# Fitting a minibinder to an aromatic edge with charged flanks

How do you cover an oily patch of protein without stranding the charges around it? This site on a WG repeat-containing protein from Phyllobacteriaceae combines aromatic rings, an exposed strand edge and acidic side chains. A binder has to pack against the rings while replacing the hydrogen bonds that polar groups would otherwise make with water.

The target: MLTALLMSLLLAQAGDTNVAPLADTYPLPCTYWSERDLETVEHCAAQTADGYSIAPAILADLSYTDDLATITFPGHQWFYRHRNGRLVEVLTYDNGPDAFAEGLARGRIGDDLVYIDHDLDVKISAPYTFGFPFENGRADVCTGCVSKPVGNGEYSYMAGGLWGVIDKQGREIVKLAPLPEQGEKPAKP

The starting minibinder, 65 residues long: MEYSLKHYPEEGDVIVKITVDGRKIVIFVSKSKFEELMSKLSDEEIVELLLDIYEDEVGRERRRR

Structure prediction before any mutation:
Amino acid sequence: MLTALLMSLLLAQAGDTNVAPLADTYPLPCTYWSERDLETVEHCAAQTADGYSIAPAILADLSYTDDLATITFPGHQWFYRHRNGRLVEVLTYDNGPDAFAEGLARGRIGDDLVYIDHDLDVKISAPYTFGFPFENGRADVCTGCVSKPVGNGEYSYMAGGLWGVIDKQGREIVKLAPLPEQGEKPAKP
Amino acid sequence: MEYSLKHYPEEGDVIVKITVDGRKIVIFVSKSKFEELMSKLSDEEIVELLLDIYEDEVGRERRRR
Repeated sequence: MLTALLMSLLLAQAGDTNVAPLADTYPLPCTYWSERDLETVEHCAAQTADGYSIAPAILADLSYTDDLATITFPGHQWFYRHRNGRLVEVLTYDNGPDAFAEGLARGRIGDDLVYIDHDLDVKISAPYTFGFPFENGRADVCTGCVSKPVGNGEYSYMAGGLWGVIDKQGREIVKLAPLPEQGEKPAKP
Repeated sequence: MEYSLKHYPEEGDVIVKITVDGRKIVIFVSKSKFEELMSKLSDEEIVELLLDIYEDEVGRERRRR
């Protein structure tokens, strides 16, 4: 926000000043793909109530494929960034952000799993703690389920919670209920 | 036994969803361990192994009241 001293010299100093304030304004590091290479930057973002505020210089350097770019924070927190300006945290799938399955990917808002479309609009939002990618128009979801270790920790299982099946509009095809081993068994032929 | 086995790789783990006779069981296995299982066992043998592990643990939890 420089005013009367907007000379060529000031524009160069404004660029340097923008780098200097990044340490105070954007203290968190990130990793992203530019058009040339994988970039790791020490002064990338600040945590906000809704997620992260990313430095404008970093946003301008993102490489987009089909209007989406990815950005990661330490601890393997993956985000999609869309050209429309949306930024949404997504689950990890293999070594990357959750892929779109049947037009939806698994995002995270707070502690809730959500399903987002390619524009990063939230299409399904409920207090799900876990859910699977869509297959044949359906996804298994749960609320209140937790992972518990078994024995030496080589295995864990999802315990508790209410499990059901949803369609791509978030309608319950199978109402959320306890799993058979922990409650009433589902009907079967 | 009627079963389906699906697996979903994640960071460090593989999530295995098993459906057996209408029951749905979700188990996490480390990537290295799951690769070992896949190299040595058929899909059915993996289902039987993971189901035994799950049912043993659930059985112990129920006996604790």

All structures and binding changes here are computed, not measured. Each design edits the best binder so far, the incumbent, and is compared with it.

## 1. P9E and L49F

Q: Would P9E with L49F strengthen the binder's grip?

A: No, the predicted grip is far weaker. The binder's Pro9, in strand 1, packs against target Tyr93 and Asp94 and shares a backbone hydrogen bond with Asp94. Its Leu49, in helix 2, only grazes target Tyr155. The variant has no reliable pose, though glutamate beside an aspartate suggests repulsion.

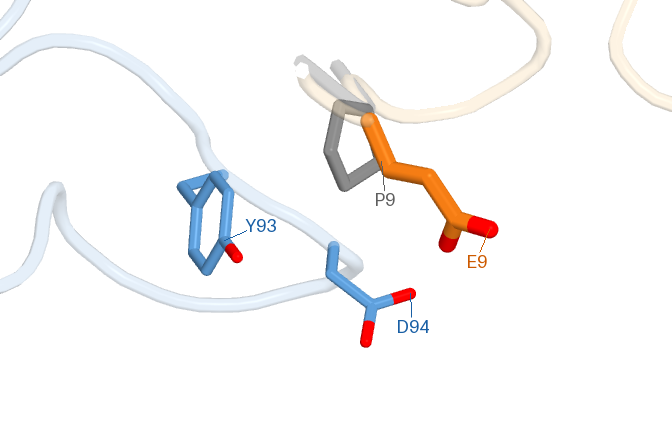
P9E near target Tyr93 and Asp94, with the old side chain gray, the new one orange and target residues blue. In every panel, a dashed line is a polar contact in that particular model; only those that persist from model to model count as bonds in the text.

## 2. V26L and V58I

Q: Which binds more strongly, the V26L and V58I variant or the incumbent?

A: The incumbent, by prediction. Its Val26, in strand 3, nestles against target Phe132, Met158 and Trp163 and pairs backbones with Met158. Its Val58, in helix 2, is marginal. Leucine may crowd the site at 26, but the variant's placement is too uncertain to tell.

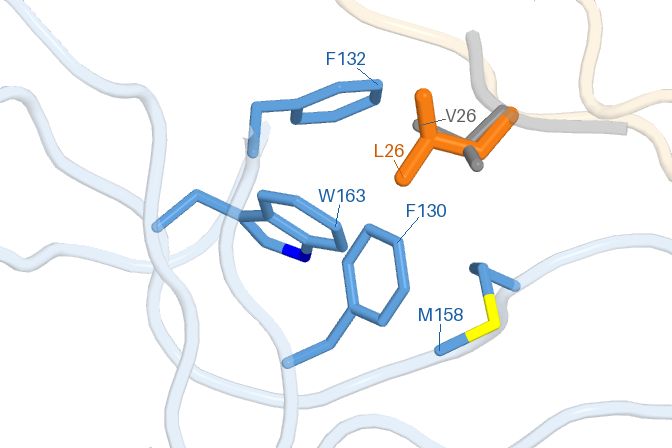
V26L with target Phe130, Phe132, Met158 and Trp163.

## 3. L50K

Q: I'm curious: does L50K leave the target more firmly bound?

A: No, far less firmly in the model. The binder's Leu50, in helix 2, rests on target Tyr155. No trustworthy pose emerges with lysine, whose charge plausibly disrupts either that hydrophobic contact or the binder's own packing.

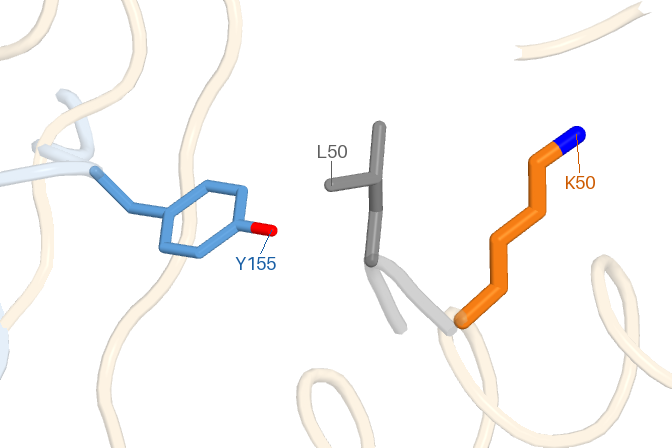
L50K laid onto the earlier design's pose, beside target Tyr155.

## 4. Y8F and R23Y

Q: In what direction, if any, would Y8F with R23Y move binding?

A: Downward, the model predicts. In strand 1, binder Phe8 keeps tyrosine's packing on target Phe132 and Pro133. In strand 3, position 23 trades target Glu181 for Pro180 and Pro186. Losing a hydroxyl or a positive charge could each be the cost.

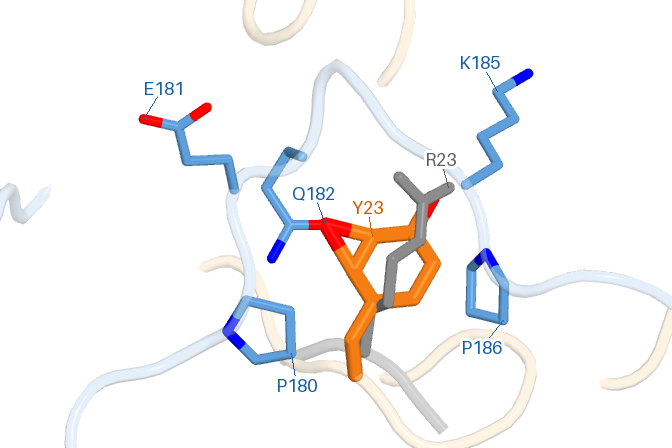
R23Y with target Pro180, Glu181 and Pro186.

## 5. E11P, D21P and V26T

Q: True or false: E11P, D21P and V26T together outperform the incumbent.

A: False, they are predicted to underperform. Binder Thr26 keeps its backbone bond but loses target Trp163, perhaps because a hydroxyl suits this oily spot poorly. Among the binder's loops, position 11 shifts from target His76 to Thr92 and Tyr93, while 21 stays uninvolved. Binder Glu10 gains a salt bridge to target Arg106, but binder Pro9 loses its backbone bond.

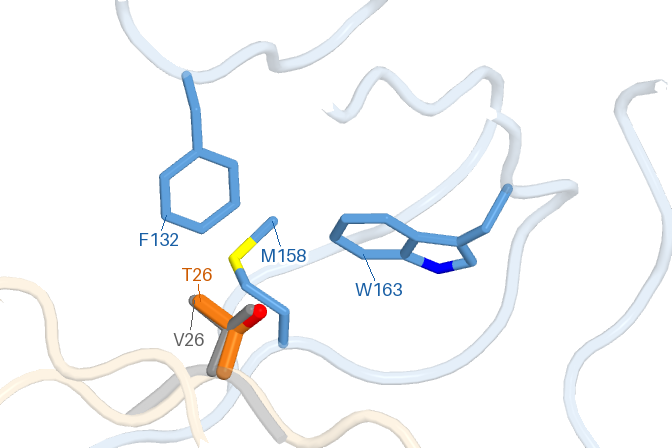
V26T with target Phe132, Met158 and Trp163.

## 6. L49F, L50V and E55K

Q: After L49F, L50V and E55K, does binding go down?

A: Yes, predicted binding falls. All three sit in helix 2, where the incumbent's Glu55 has no steady target contact. Valine at 50 may cover target Tyr155 less well than leucine, but without a dependable pose the edits cannot be disentangled.

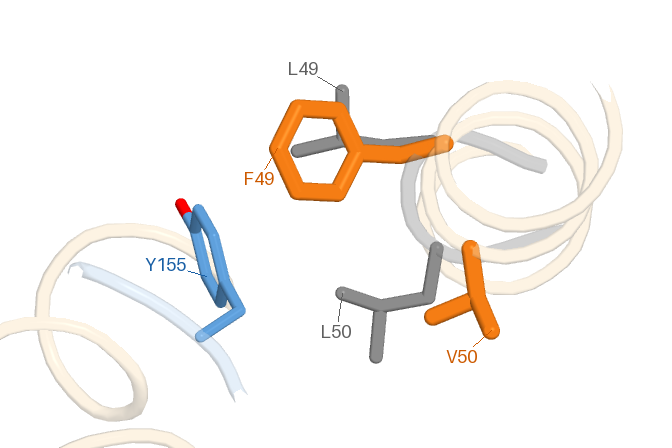
L49F and L50V beside target Tyr155.

## 7. P9Y and E10H

Q: Would P9Y with E10H tighten the hold?

A: No, the modelled hold loosens, and the pose is uncertain. The incumbent's loop residue Glu10 just brushes target Thr92 and Asp94. Tyrosine at 9 adds no charge, so Pro9's compact, rigid shape may matter in itself.

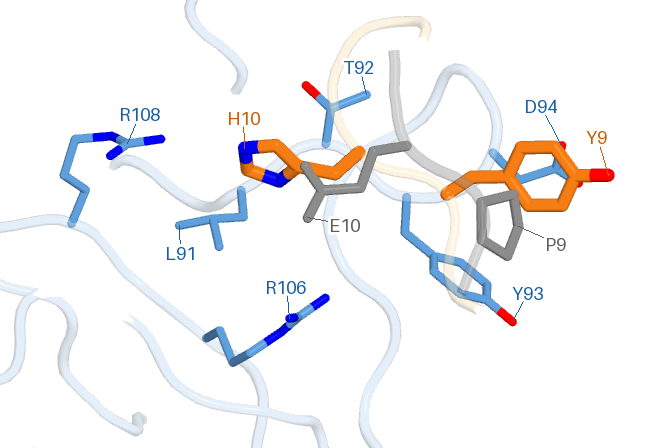
P9Y and E10H near target Thr92, Tyr93, Asp94 and Arg106.

## 8. K6N

Q: How does K6N rank against the incumbent?

A: They look about equivalent in predicted binding, so the incumbent stays. In strand 1, binder Lys6 forms a salt bridge with target Glu135, which asparagine hardly reaches. That bridge seems dispensable, although a new one between binder Arg62 and target Glu181 may compensate.

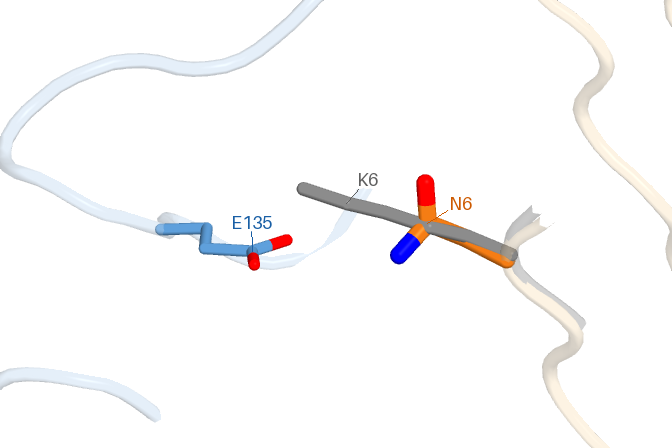
K6N beside target Glu135.

## 9. E10D, D21E and E57K

Q: Do E10D, D21E and E57K leave the target held more firmly?

A: No, less firmly by prediction, with no settled pose. The two loop edits keep their charges. E57K reverses the charge of a helix 2 residue lying on target Val150 and Tyr157, and nearby target Lys148 might repel it.

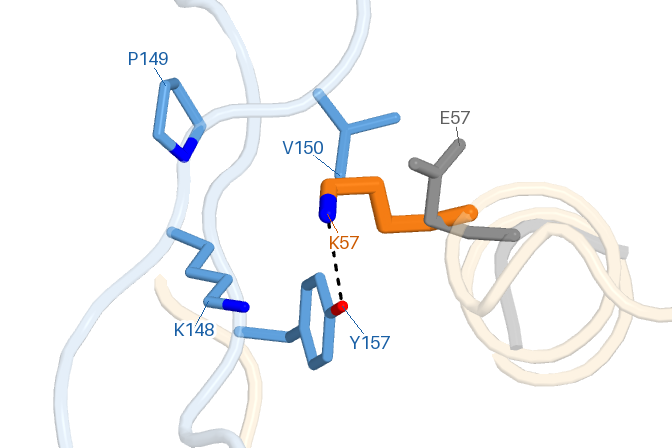
E57K with target Lys148, Val150 and Tyr157.

## 10. K24Y

Q: Which way, if any, would K24Y move binding?

A: Sharply upward in the prediction, making this the new incumbent. In strand 3, binder Lys24 packs on target Asp140 and forms a salt bridge with it. Tyrosine keeps the packing, hydrogen-bonds to Asp140 and also reaches target Trp163. It probably succeeds by serving both neighbours, with a hydroxyl for the acid and a ring for the aromatic surface.

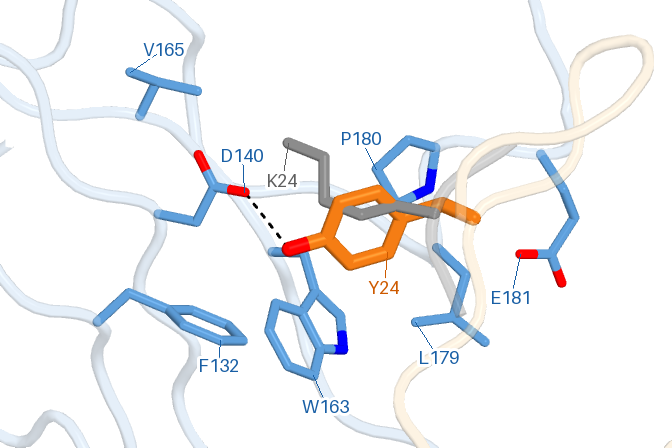
K24Y with target Asp140, Trp163 and Leu179.

## 11. R23E and V26I

Q: True or false: R23E with V26I beats the incumbent.

A: False, its predicted binding is far weaker. Binder Ile26 keeps valine's contacts, and Glu23 touches target Pro180 where arginine now has no steady partner. However, binder Tyr24 loses its hydrogen bond to target Asp140. Extra bulk at 26 or negative charge at 23 could be disturbing it.

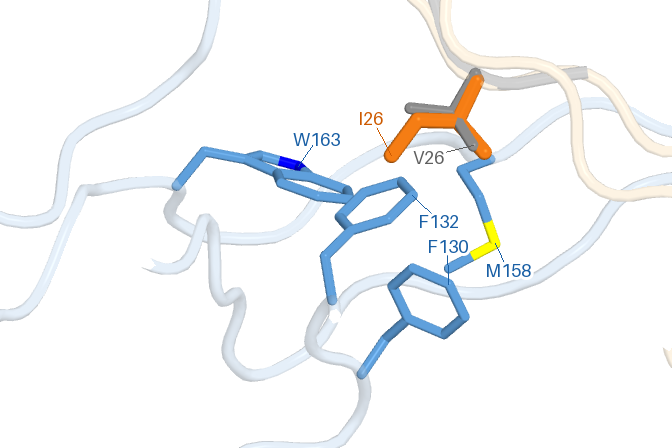
V26I with target Phe130, Phe132, Met158 and Trp163.

## 12. F28L and E57A

Q: Does binding drop after F28L and E57A?

A: No, it is predicted to rise, and both edits carry forward. In strand 3, binder Leu28 keeps phenylalanine's backbone bond to target Ser156 and its packing on Ser156 and Met158. Binder Ala57 still touches target Val150 and Tyr157. Smaller side chains may allow closer seating: binder Val26 now reaches target Phe130, and binder Glu10 and Glu61 form salt bridges with target Arg106 and Lys148, respectively. Neither edit can claim the gain alone.

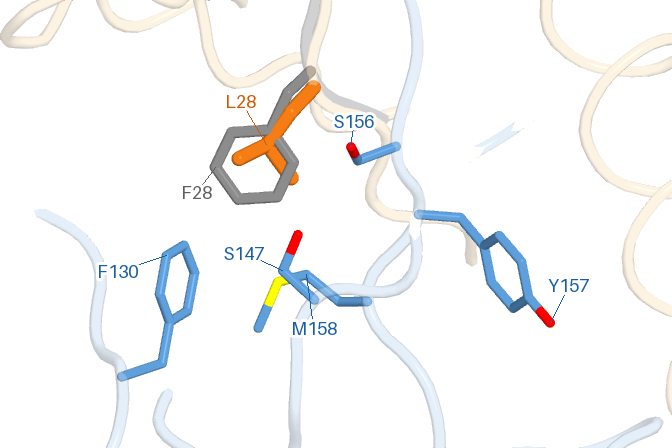
F28L with target Phe130, Ser156 and Met158.

## 13. L50E, E61L and R62Y

Q: Would L50E, E61L and R62Y strengthen the grip?

A: No, the computed grip is much weaker, with no credible pose. These helix 2 edits put a charge on the residue facing target Tyr155, remove the partner of target Lys148, and replace a peripheral arginine. Given L50K, the charge at 50 is the leading suspect.

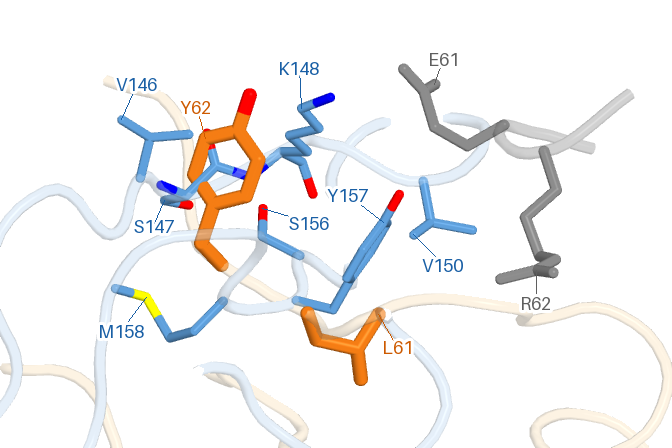
R62Y and E61L laid onto the earlier design's pose, near target Lys148, Val150 and Tyr157.

## 14. Y8F, P9K and E61R

Q: Which binds better, the incumbent or its Y8F, P9K and E61R variant?

A: The incumbent appears stronger in the model. Binder Phe8 still packs but lacks the hydrogen bond that this incumbent's Tyr8 makes to target Glu135. Binder Lys9 scarcely meets target Tyr93 and Asp94 and loses the backbone bond, while Arg61 gives up the bridge to target Lys148. Any of these losses could contribute.

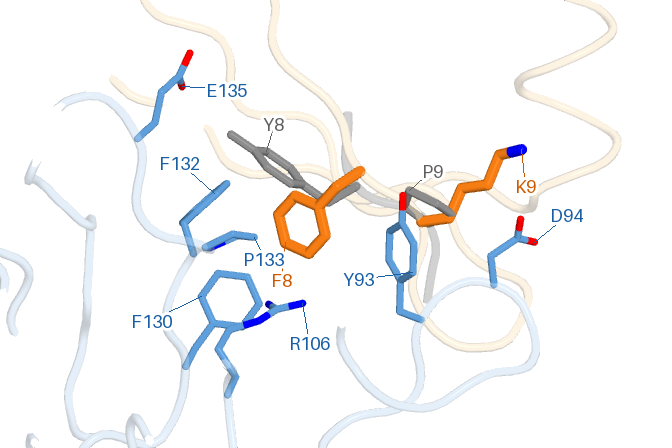
Y8F and P9K with target Tyr93, Asp94, Phe132, Pro133 and Glu135.

## 15. K17A, K31I and K33I

Q: I wonder, do K17A, K31I and K33I make the hold firmer?

A: No, it is expected to be far looser. Binder Lys17 in strand 2 and Lys31 and Lys33 in helix 1 form salt bridges with target Asp140, Asp94 and Glu154, respectively. All three bridges vanish, although binder Ala17 and Ile33 keep their packing. Hydrophobic contact apparently cannot replace these charge pairs all at once.

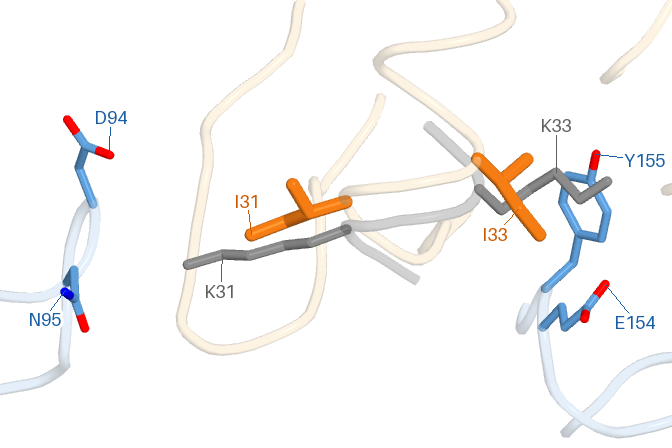
K33I and K31I with target Asp94, Glu154 and Tyr155.

## 16. E11Y, I15V and S30K

Q: Where, if anywhere, would E11Y, I15V and S30K take binding?

A: Upward, by prediction, and this design becomes the incumbent. Binder Tyr11 keeps glutamate's packing on target His76 and Thr92 and adds a hydrogen bond to His76. Binder Val15, in strand 2, still meets target Phe130 and Phe132. Binder Lys30, in strand 3, keeps serine's backbone bond to target Glu154 and adds packing there. The new contacts plausibly share the credit, even as binder Leu28 stops packing on target Ser156.

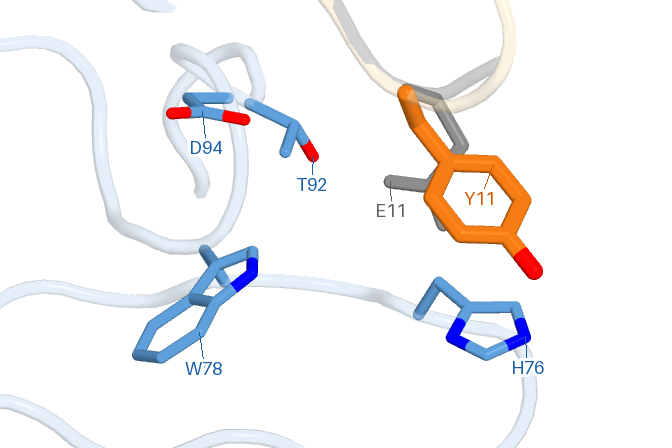
E11Y with target His76, Trp78 and Thr92.

## 17. Y11W and E61F

Q: True or false: Y11W with E61F outperforms the incumbent.

A: False, the two roughly tie in predicted binding, and neither edit is kept. Binder Trp11 reproduces tyrosine's packing and its hydrogen bond to target His76. Binder Phe61 loses the bridge to target Lys148, and binder Glu55 leaves target Lys185. Those contacts seem minor, unless tryptophan offsets their loss.

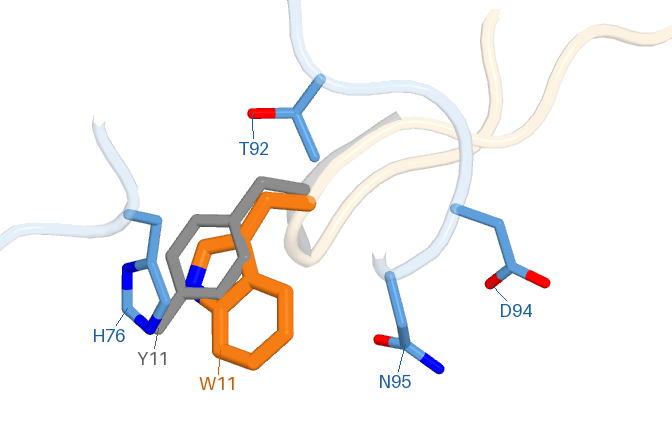
Y11W with target His76, Thr92 and Asp94.

## What this target wants

The best design is design 16, carrying E11Y, I15V, K24Y, F28L, S30K and E57A. It has a confidently modelled interface and is predicted to bind far better than the start.

Its sequence: MEYSLKHYPEYGDVVVKITVDGRYIVILVKKSKFEELMSKLSDEEIVELLLDIYEDAVGRERRRR

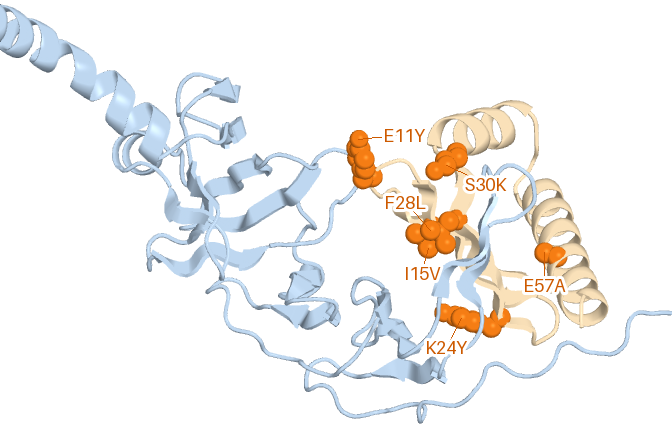
The final complex, with the target pale blue, the binder pale orange and side chains that differ from the start as orange spheres.

The predictions favor a binder strand whose positions 26, 28 and 30 pair backbones with target Met158, Ser156 and Glu154. Modest hydrophobic side chains fill the centre: valines at 15 and 26 against target Phe130 and Phe132, leucine at 28 on Met158, leucine at 50 on Tyr155, and alanine at 57 on Val150 and Tyr157.

At the margins, they favor aromatic residues that can also hydrogen-bond. Binder Tyr24, against target Asp140 and Trp163, is the clearest case, with tyrosine or tryptophan at 11 facing target His76. Binder Tyr8 and Pro9 look worth keeping, as do lysines 17, 31 and 33 as a group, while the salt bridges from 6 and 61 seem negotiable.

Above all, the predictions argue against a charge at 50 and against stripping those three lysines together. Every design that replaces Tyr8, Pro9 or Val26 also fares worse, although those edits always come with others.